Researcher: The target is 2-oxo-4-hydroxy-4-carboxy-5-ureidoimidazoline decarboxylase from Pseudomonadota, an enzyme of uric acid breakdown, and the binder is a nanobody.

Target sequence: MLNPQPSKCALPAFVQAYGSIYEHSPWVAEQLYPNLTAQHDQALVMASAMQAIVDHAGEALQLALLRAHPELVGKLELAELTRESQSEQTGAGLTECTPDEFAEFRELNERYNQRFGFPFIFAVGGFHRSDILASFRARVENDPATEFATALNQVHRIGRLRLNAMETSQ

Starting nanobody: EVQLQASGGGLVQPGGSLRLSCAASGITVSDVNMSWYRQAPGKQREVVATIFSTGYTSYQDSVEGRFTISRDMAKNTVYLQMNSLKPEDTAVYFCNALDLDWLVGQYWGQGTQVTVSS

Predicted starting complex, target first:
């Protein structure tokens, strides 16, 4: 069951709790609100409903959503500077990047931004930095339509991970 | 390293008050969702109160109006003010931080015992 329960929220409370599931895109929660039921108190149902709203929103809103995400490279640089908690947070080993790995991430990030006009988006949970690098290398070579769809899928995975994390045993 | 240090538990009579504290390091309490959970013997751990990063607060029905969650940004600390305590509030109380950053992280403090009995 999600905390707070979506079906028991007034609109302002719902947007305050769930408005950031999709990065800087509170319109996803706002558009879902009129259709909330008790079934949406389950993370899986809520995630599917939010995904459907994004999938039907049209390219302009989808592109704005993609562009609202922080760059992975910026997160890696911050993690390197603050090392104290990063391995507990991700399990991906991101605080352990070698200078060569950092250099490759930076190079890929610059190429990706130049090709696609939105940041590289990857739902990190459950993956090692070598897996993330392998994905980055492959995805930078994708055609733009394929990469737009791939990036949206990663946004949906991030939303699902966030909602699952808000689910409590009761 | 993220650390949450809960304190302020104890023995109190019914109708009494306690204030729990959760001092955080390695995260900023205003950037994450901070919650108090409790677990009575033989029961599942349950959420009692949450202060969201937005400042919105949410309470379990059984404590609403008696408990207040708050945060002090200068001390990087979250509080649970517990008033009008009942024997049913007897439990181990846990502080929890949920970081909904793209790296999604959840962290737990050590429990602090609250016992309400005459």
């Amino acid at each position: 069951m999600l905390n707070p329960q979506p079906s028991k929220c007034a609109l302002p409370a719902f947007v305050q709790a769930y408005g950031s599931i999709y990065e800087h895109s509170p319109w996803v929660a706002e558009q879902l609100y009129p259709n909330l039921t008790a079934q949406h108190d389950q993370a899986l149902v809520m995630a599917s409903a939010m995904q459907a709203i994004v999938d039907h929103a049209g390219e302009a809103l989808q592109l704005a959503l993609l562009r609202a995400h922080p760059e992975l490279v910026g997160k890696l640089e911050l993690a390197e500077l603050t090392r104290e908690s990063q391995s507990e947070q991700t399990g991906a080993g991101l605080t352990e990047c070698t200078p060569d790995e950092f250099a490759e991430f930076r190079e890929l990030n610059e190429r990706y931004n130049q090709r696609f006009g939105f940041p590289f988006i990857f739902a990190v949970g459950g993956f090692h930095r070598s897996d993330i690098l392998a994905s980055f290398r492959a995805r930078v070579e994708n055609d733009p339509a394929t990469e737009f769809a791939t990036a949206l899928n990663q946004v949906h995975r991030i939303g699902r991970l966030r909602l699952n994390a808000m689910e409590t045993s009761q | 390293e993220v650390q949450l240090q809960a304190s302020g538990g104890g023995l109190v009579q019914p109708g009494g008050s306690l204030r729990l504290s959760c001092a955080a390091s390695g995260i900023t309490v205003s950037d994450v969702n901070m919650s108090w959970y409790r677990q009575a013997p033989g029961k599942q751990r349950e959420v009692v109160a949450t202060i969201f990063s937005t400042g919105y607060t949410s309470y379990q029905d059984s404590v609403e109006g008696r408990f207040t969650i708050s945060r002090d940004m200068a001390k990087n600390t979250v509080y649970l003010q517990m008033n009008s305590l009942k024997p049913e509030d007897t439990a181990v109380y846990f502080c929890n931080a949920l970081d909904l950053d793209w790296l999604v992280g959840q962290y737990w403090g050590q429990g602090t015992q609250v016992t309400v009995s005459s």

What does the site look like?

Modeller: It is mostly helical. The nanobody's CDR2 meets the target's N-terminal region, at Asn3, Pro4, Ala13, Gln16 and Ala17. CDR3 covers a patch that includes Leu72, Lys75, Val124, Arg162, Ala165 and Met166, while the framework reaches Thr168 and Ser169. Numbering is sequential along each chain, with no antibody scheme. All structures and binding effects here are computed from modelled interfaces, not measured.

Researcher: The starting nanobody is our template, the design to beat. What happens on changing its aspartate 101 to tryptophan?

Modeller: Predicted affinity is far lower. Asp101, in CDR3, forms a salt bridge with the target's Lys75, whereas the variant has no reliable binding pose. Tryptophan removes the negative charge and adds a bulky ring, and either could be responsible.

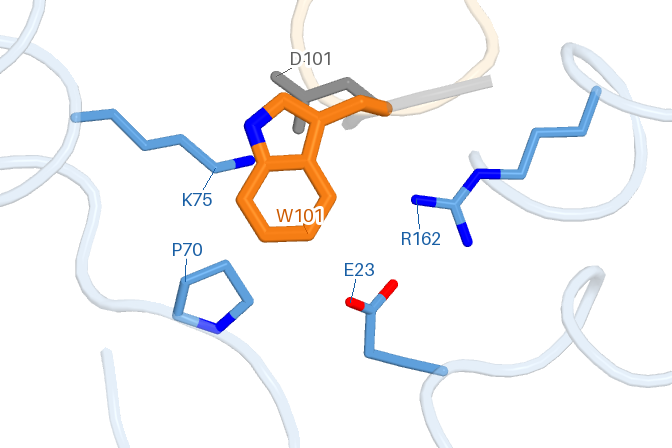
Aspartate 101 to tryptophan near the target's Glu23, Lys75 and Arg162, with the old side chain gray, the new one orange and target residues blue. The close-ups each come from a single predicted structure, whose polar contacts are dashed; the description keeps to bonds found in a majority of the models.

Researcher: And leucine 100 to glutamate, next door?

Modeller: The predicted effect is strongly negative. Leu100 rests against the target's Arg162 and Met166, and its backbone hydrogen-bonds to Arg162. With glutamate, the model cannot place the nanobody confidently. An acid might seem a natural partner for arginine, but this spot probably needs nonpolar contact with methionine and the arginine's carbon chain.

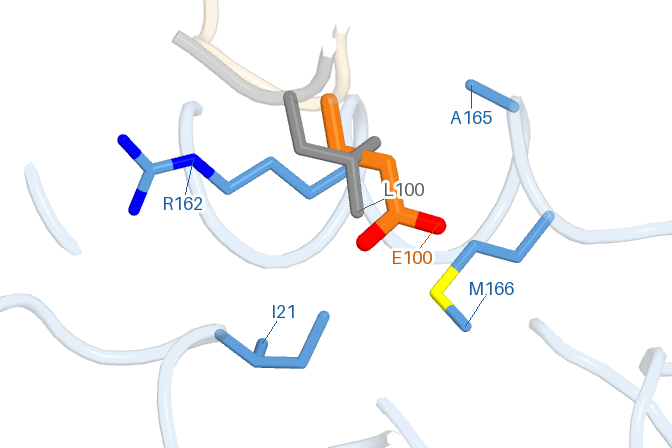
Leucine 100 to glutamate, overlaid on the template's pose, with the target's Arg162, Ala165 and Met166.

Researcher: What about serine 58 to asparagine, in CDR2?

Modeller: The modelled interaction gets stronger. Ser58 only grazes the target's Asn3 and Pro4, while Asn58 hydrogen-bonds to the first and packs against the second. The longer amide side chain seems to close a gap that serine leaves open. This variant becomes the template.

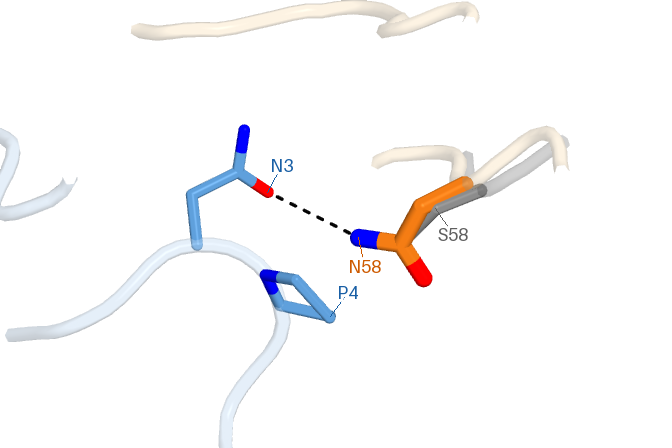
Serine 58 to asparagine beside the target's Asn3 and Pro4.

Researcher: How does glycine 26 to asparagine fare?

Modeller: Predicted affinity is essentially unchanged. Gly26, in CDR1, has no lasting contact with the target, and asparagine merely brushes its Glu84. The position appears too peripheral for this mutation to matter, so the template keeps glycine.

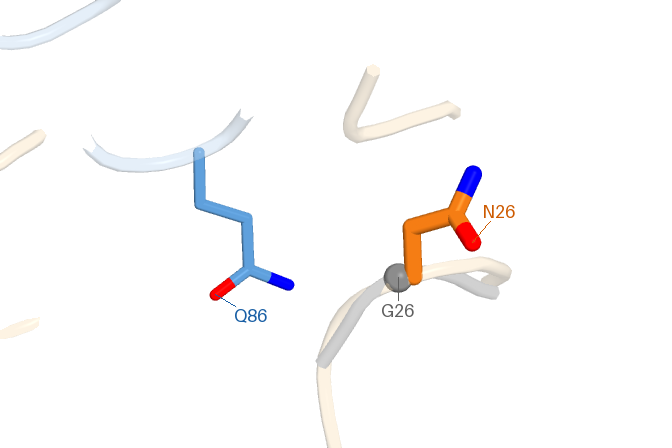
Glycine 26 to asparagine, shown with the target's Gln86.

Researcher: Staying in CDR1, what does serine 35 to glycine do?

Modeller: That variant is far inferior by the score. Ser35 makes only a glancing contact with the target's Asn3, and glycine makes none that persists. So small a loss does not explain the result. Serine may support the nanobody's own structure, which a flexible glycine could loosen. Ser35 stays.

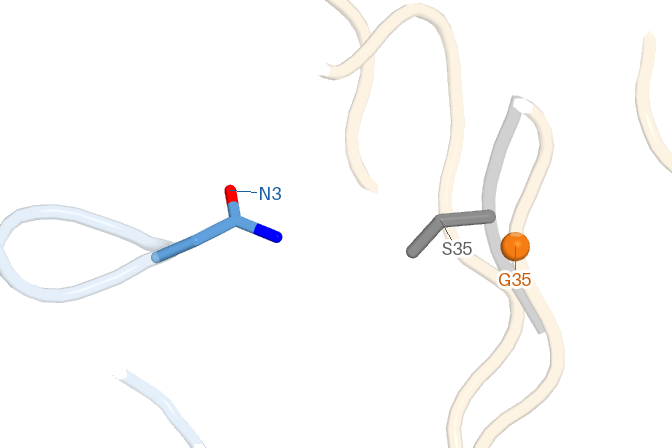
Serine 35 to glycine near the target's Asn3.

Researcher: Back in CDR2, what about tyrosine 56 to serine?

Modeller: By the model, it is much less likely to bind. Tyr56 lies across Ala13, Gln16 and Ala17 on a target helix, and the serine variant finds no dependable pose. The alanines offer a nonpolar surface that a short, polar side chain presumably cannot cover.

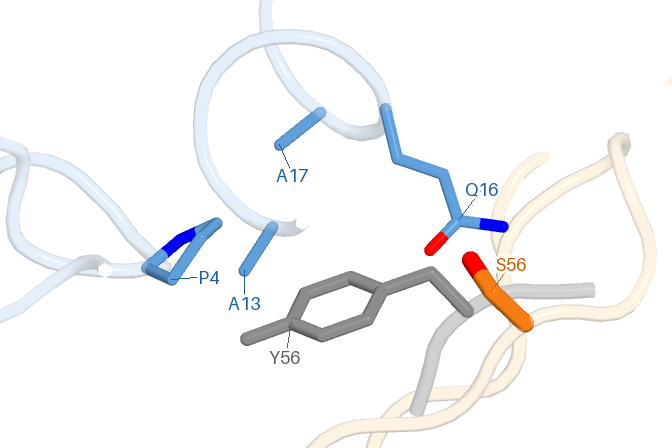
Tyrosine 56 to serine, facing the target's Ala13, Gln16 and Ala17.

Researcher: And tyrosine 56 to isoleucine?

Modeller: The modelled interaction gets much weaker here too. Tyrosine's packing against those three helix residues gives way to an uncertain pose. Being hydrophobic is apparently not enough. Isoleucine branches at the beta carbon, next to the backbone, which may be an awkward shape here. The template is unchanged.

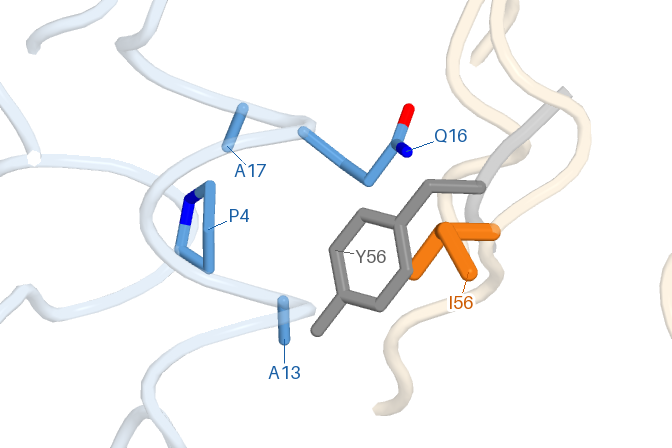
Tyrosine 56 to isoleucine, with the target's Pro4, Ala13, Gln16 and Ala17.

Researcher: This step pairs threonine 54 to aspartate with leucine 100 to histidine. What is the outcome?

Modeller: Together they have a large negative predicted effect. In the template, Thr54 of CDR2 leans on the target's Gln16 and hydrogen-bonds to its backbone, while Leu100 holds Arg162 and Met166. The variant has no trustworthy pose. Both mutations make a contact position more polar, but their effects cannot be separated, and neither is kept.

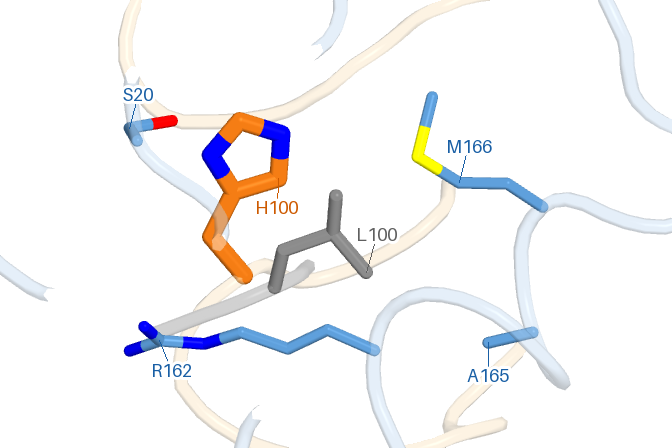
Leucine 100 to histidine, superimposed on the template's pose, near the target's Ser20, Arg162 and Met166.

Researcher: What about asparagine 58 to threonine together with leucine 100 to valine?

Modeller: Predicted affinity is much lower, and the model settles on no clear binding mode. Threonine may be too short for Asn58's hydrogen bond to the target's Asn3, and valine may fall short of Arg162 and Met166. Either or both could account for the loss, so the template stands.

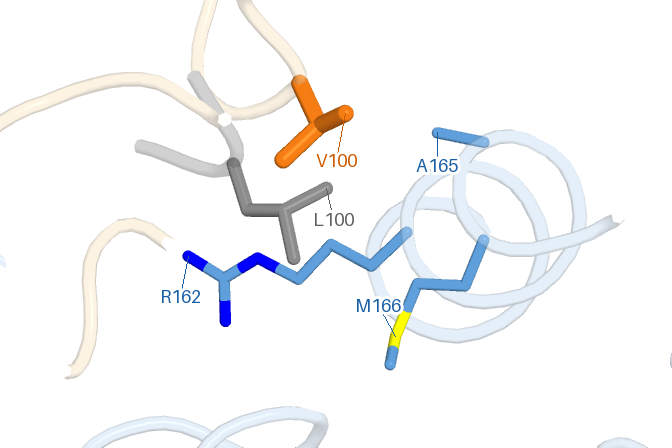
Leucine 100 to valine beside the target's Arg162, Ala165 and Met166.

Researcher: How does threonine 54 to proline compare?

Modeller: It is inferior by the score. Proline still packs against the target's Gln16, but threonine's hydrogen bond to that residue's backbone is gone. Proline has no hydroxyl or backbone NH to donate, and it also constrains the loop, so both may contribute. Thr54 remains.

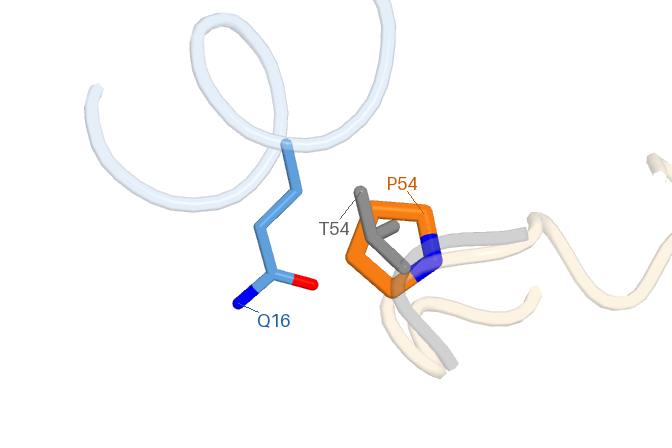
Threonine 54 to proline next to the target's Gln16.

Researcher: What happens with tyrosine 56 to leucine?

Modeller: The predicted effect is positive. Leucine meets the same target residues as tyrosine: Ala13, Gln16 and Ala17. Elsewhere, the nanobody's Phe52 gains contact with Asn3 and loses Ala17, and its Val47 loses Asn3. These shifts do not clearly explain the gain. Leucine may simply fit the helix better, offering more nonpolar surface than serine and branching farther out than isoleucine. Leu56 joins Asn58 in the template.

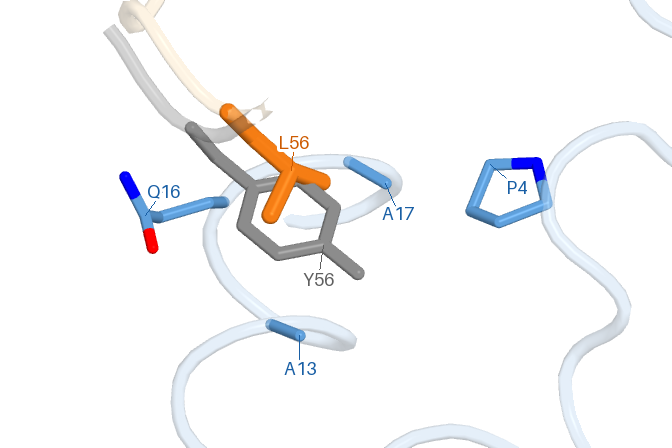
Tyrosine 56 to leucine against the target's Ala13, Gln16 and Ala17.

Researcher: And glycine 26 to arginine combined with leucine 100 to asparagine?

Modeller: The pair is far less likely to bind, by the model. Gly26 has no stable target contact to lose, whereas Leu100 has its hold on Arg162 and Met166, and no convincing pose emerges once both change. I suspect the polar residue at 100, although arginine at 26 is not tested alone. Neither is carried forward.

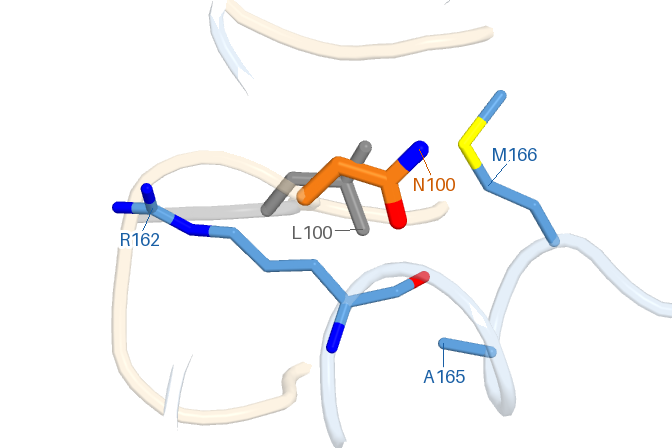
Leucine 100 to asparagine, placed on the template's pose, with the target's Arg162, Ala165 and Met166.

Researcher: What does leucine 100 to isoleucine do by itself?

Modeller: The modelled interaction becomes much weaker. Leucine's fit against the target's Arg162 and Met166 is replaced by an unreliable pose. Since the two side chains match in size and are both hydrophobic, shape is the likely cause. Beta branching could disturb the packing, or the loop conformation that presents the backbone to Arg162. Leu100 stays.

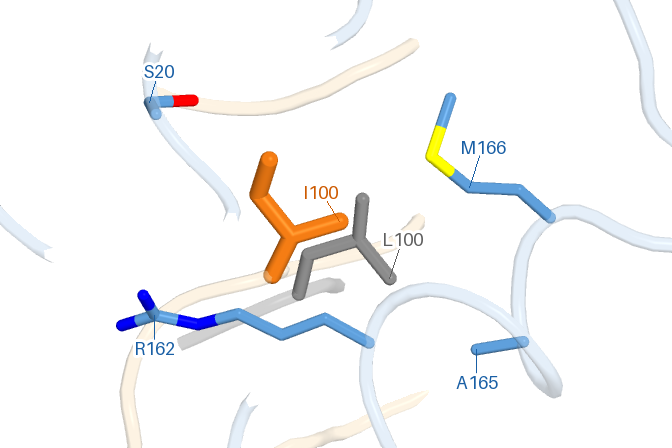
Leucine 100 to isoleucine among the target's Ser20, Arg162, Ala165 and Met166.

Researcher: How about aspartate 31 to glutamate with leucine 103 to tryptophan?

Modeller: Predicted affinity is higher. Position 31, in CDR1, stays off the target with either acid. In CDR3, the template's Leu103 packs only against the target's Val124, while Trp103 also reaches Lys75 and Thr90. The nanobody's Val47 regains Asn3, and its Val104 picks up Leu161. The broad indole ring is a plausible source of the gain, but this step does not isolate it. Both mutations enter the template.

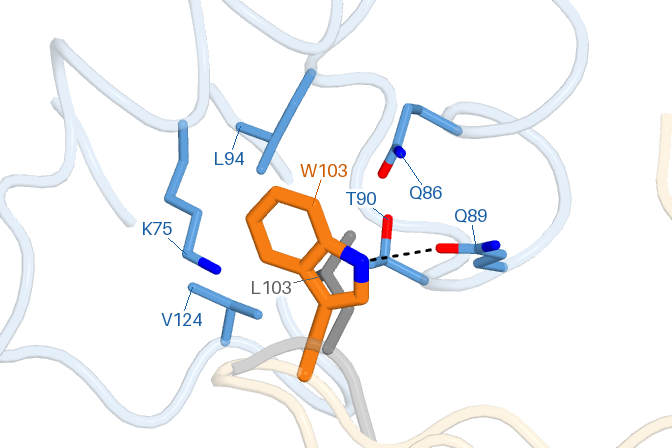
Leucine 103 to tryptophan, with target residues including Lys75, Thr90 and Val124.

Researcher: And serine 35 to threonine with leucine 98 to alanine?

Modeller: The predicted effect is heavily negative. Ser35 sits lightly against the target's Asn3, and Leu98 of CDR3 covers Ala165 and Met166. The variant cannot be positioned with confidence. Alanine could leave a hollow over that nonpolar patch, and threonine's extra methyl could crowd its neighbours, so the cause is unresolved. Neither mutation is adopted.

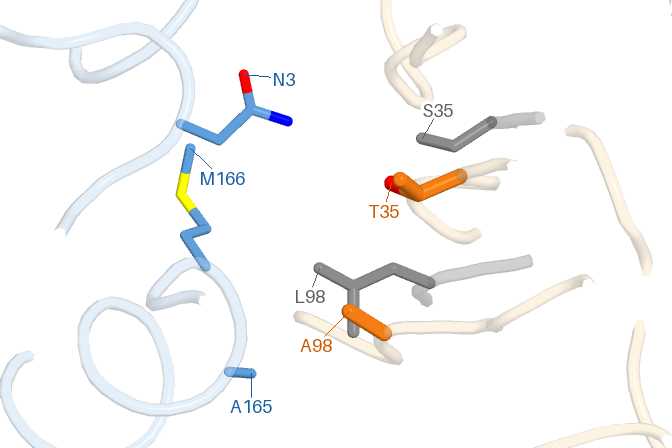
Leucine 98 to alanine and serine 35 to threonine, with the target's Asn3, Ala165 and Met166.

Researcher: Which design comes out best overall?

Modeller: The one carrying Glu31, Leu56, Asn58 and Trp103. Its predicted affinity is far higher than the starting nanobody's, and its interface is modelled with confidence.

Final sequence: EVQLQASGGGLVQPGGSLRLSCAASGITVSEVNMSWYRQAPGKQREVVATIFSTGLTNYQDSVEGRFTISRDMAKNTVYLQMNSLKPEDTAVYFCNALDLDWWVGQYWGQGTQVTVSS

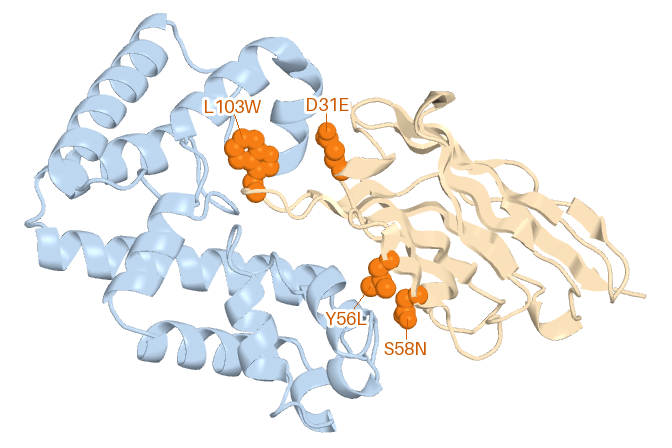
The final complex, with the target pale blue, the nanobody pale orange and side chains that differ from the start as orange spheres.

Researcher: So what does this target want from a binder?

Modeller: The predictions favor close-fitting nonpolar side chains supported by a few polar bonds. In CDR2, that means leucine at 56 over the target's Ala13 and Ala17, asparagine at 58 to bond with Asn3, and threonine at 54 to bond with the Gln16 backbone. In CDR3, they favor leucine at 100 against Arg162 and Met166, and aspartate at 101 opposite Lys75. Tryptophan at 103 and leucine at 98 also look suitable, though their evidence comes from paired mutations. Phe52, Trp102 and Val104 contribute modelled packing but are never varied.

The predictions argue against isoleucine at 56 or 100, serine at 56, proline at 54, tryptophan at 101 and glycine at 35, despite how little Ser35 touches the target. Position 100 looks especially strict, since every variant that replaces its leucine, alone or in a pair, is predicted to bind far more weakly.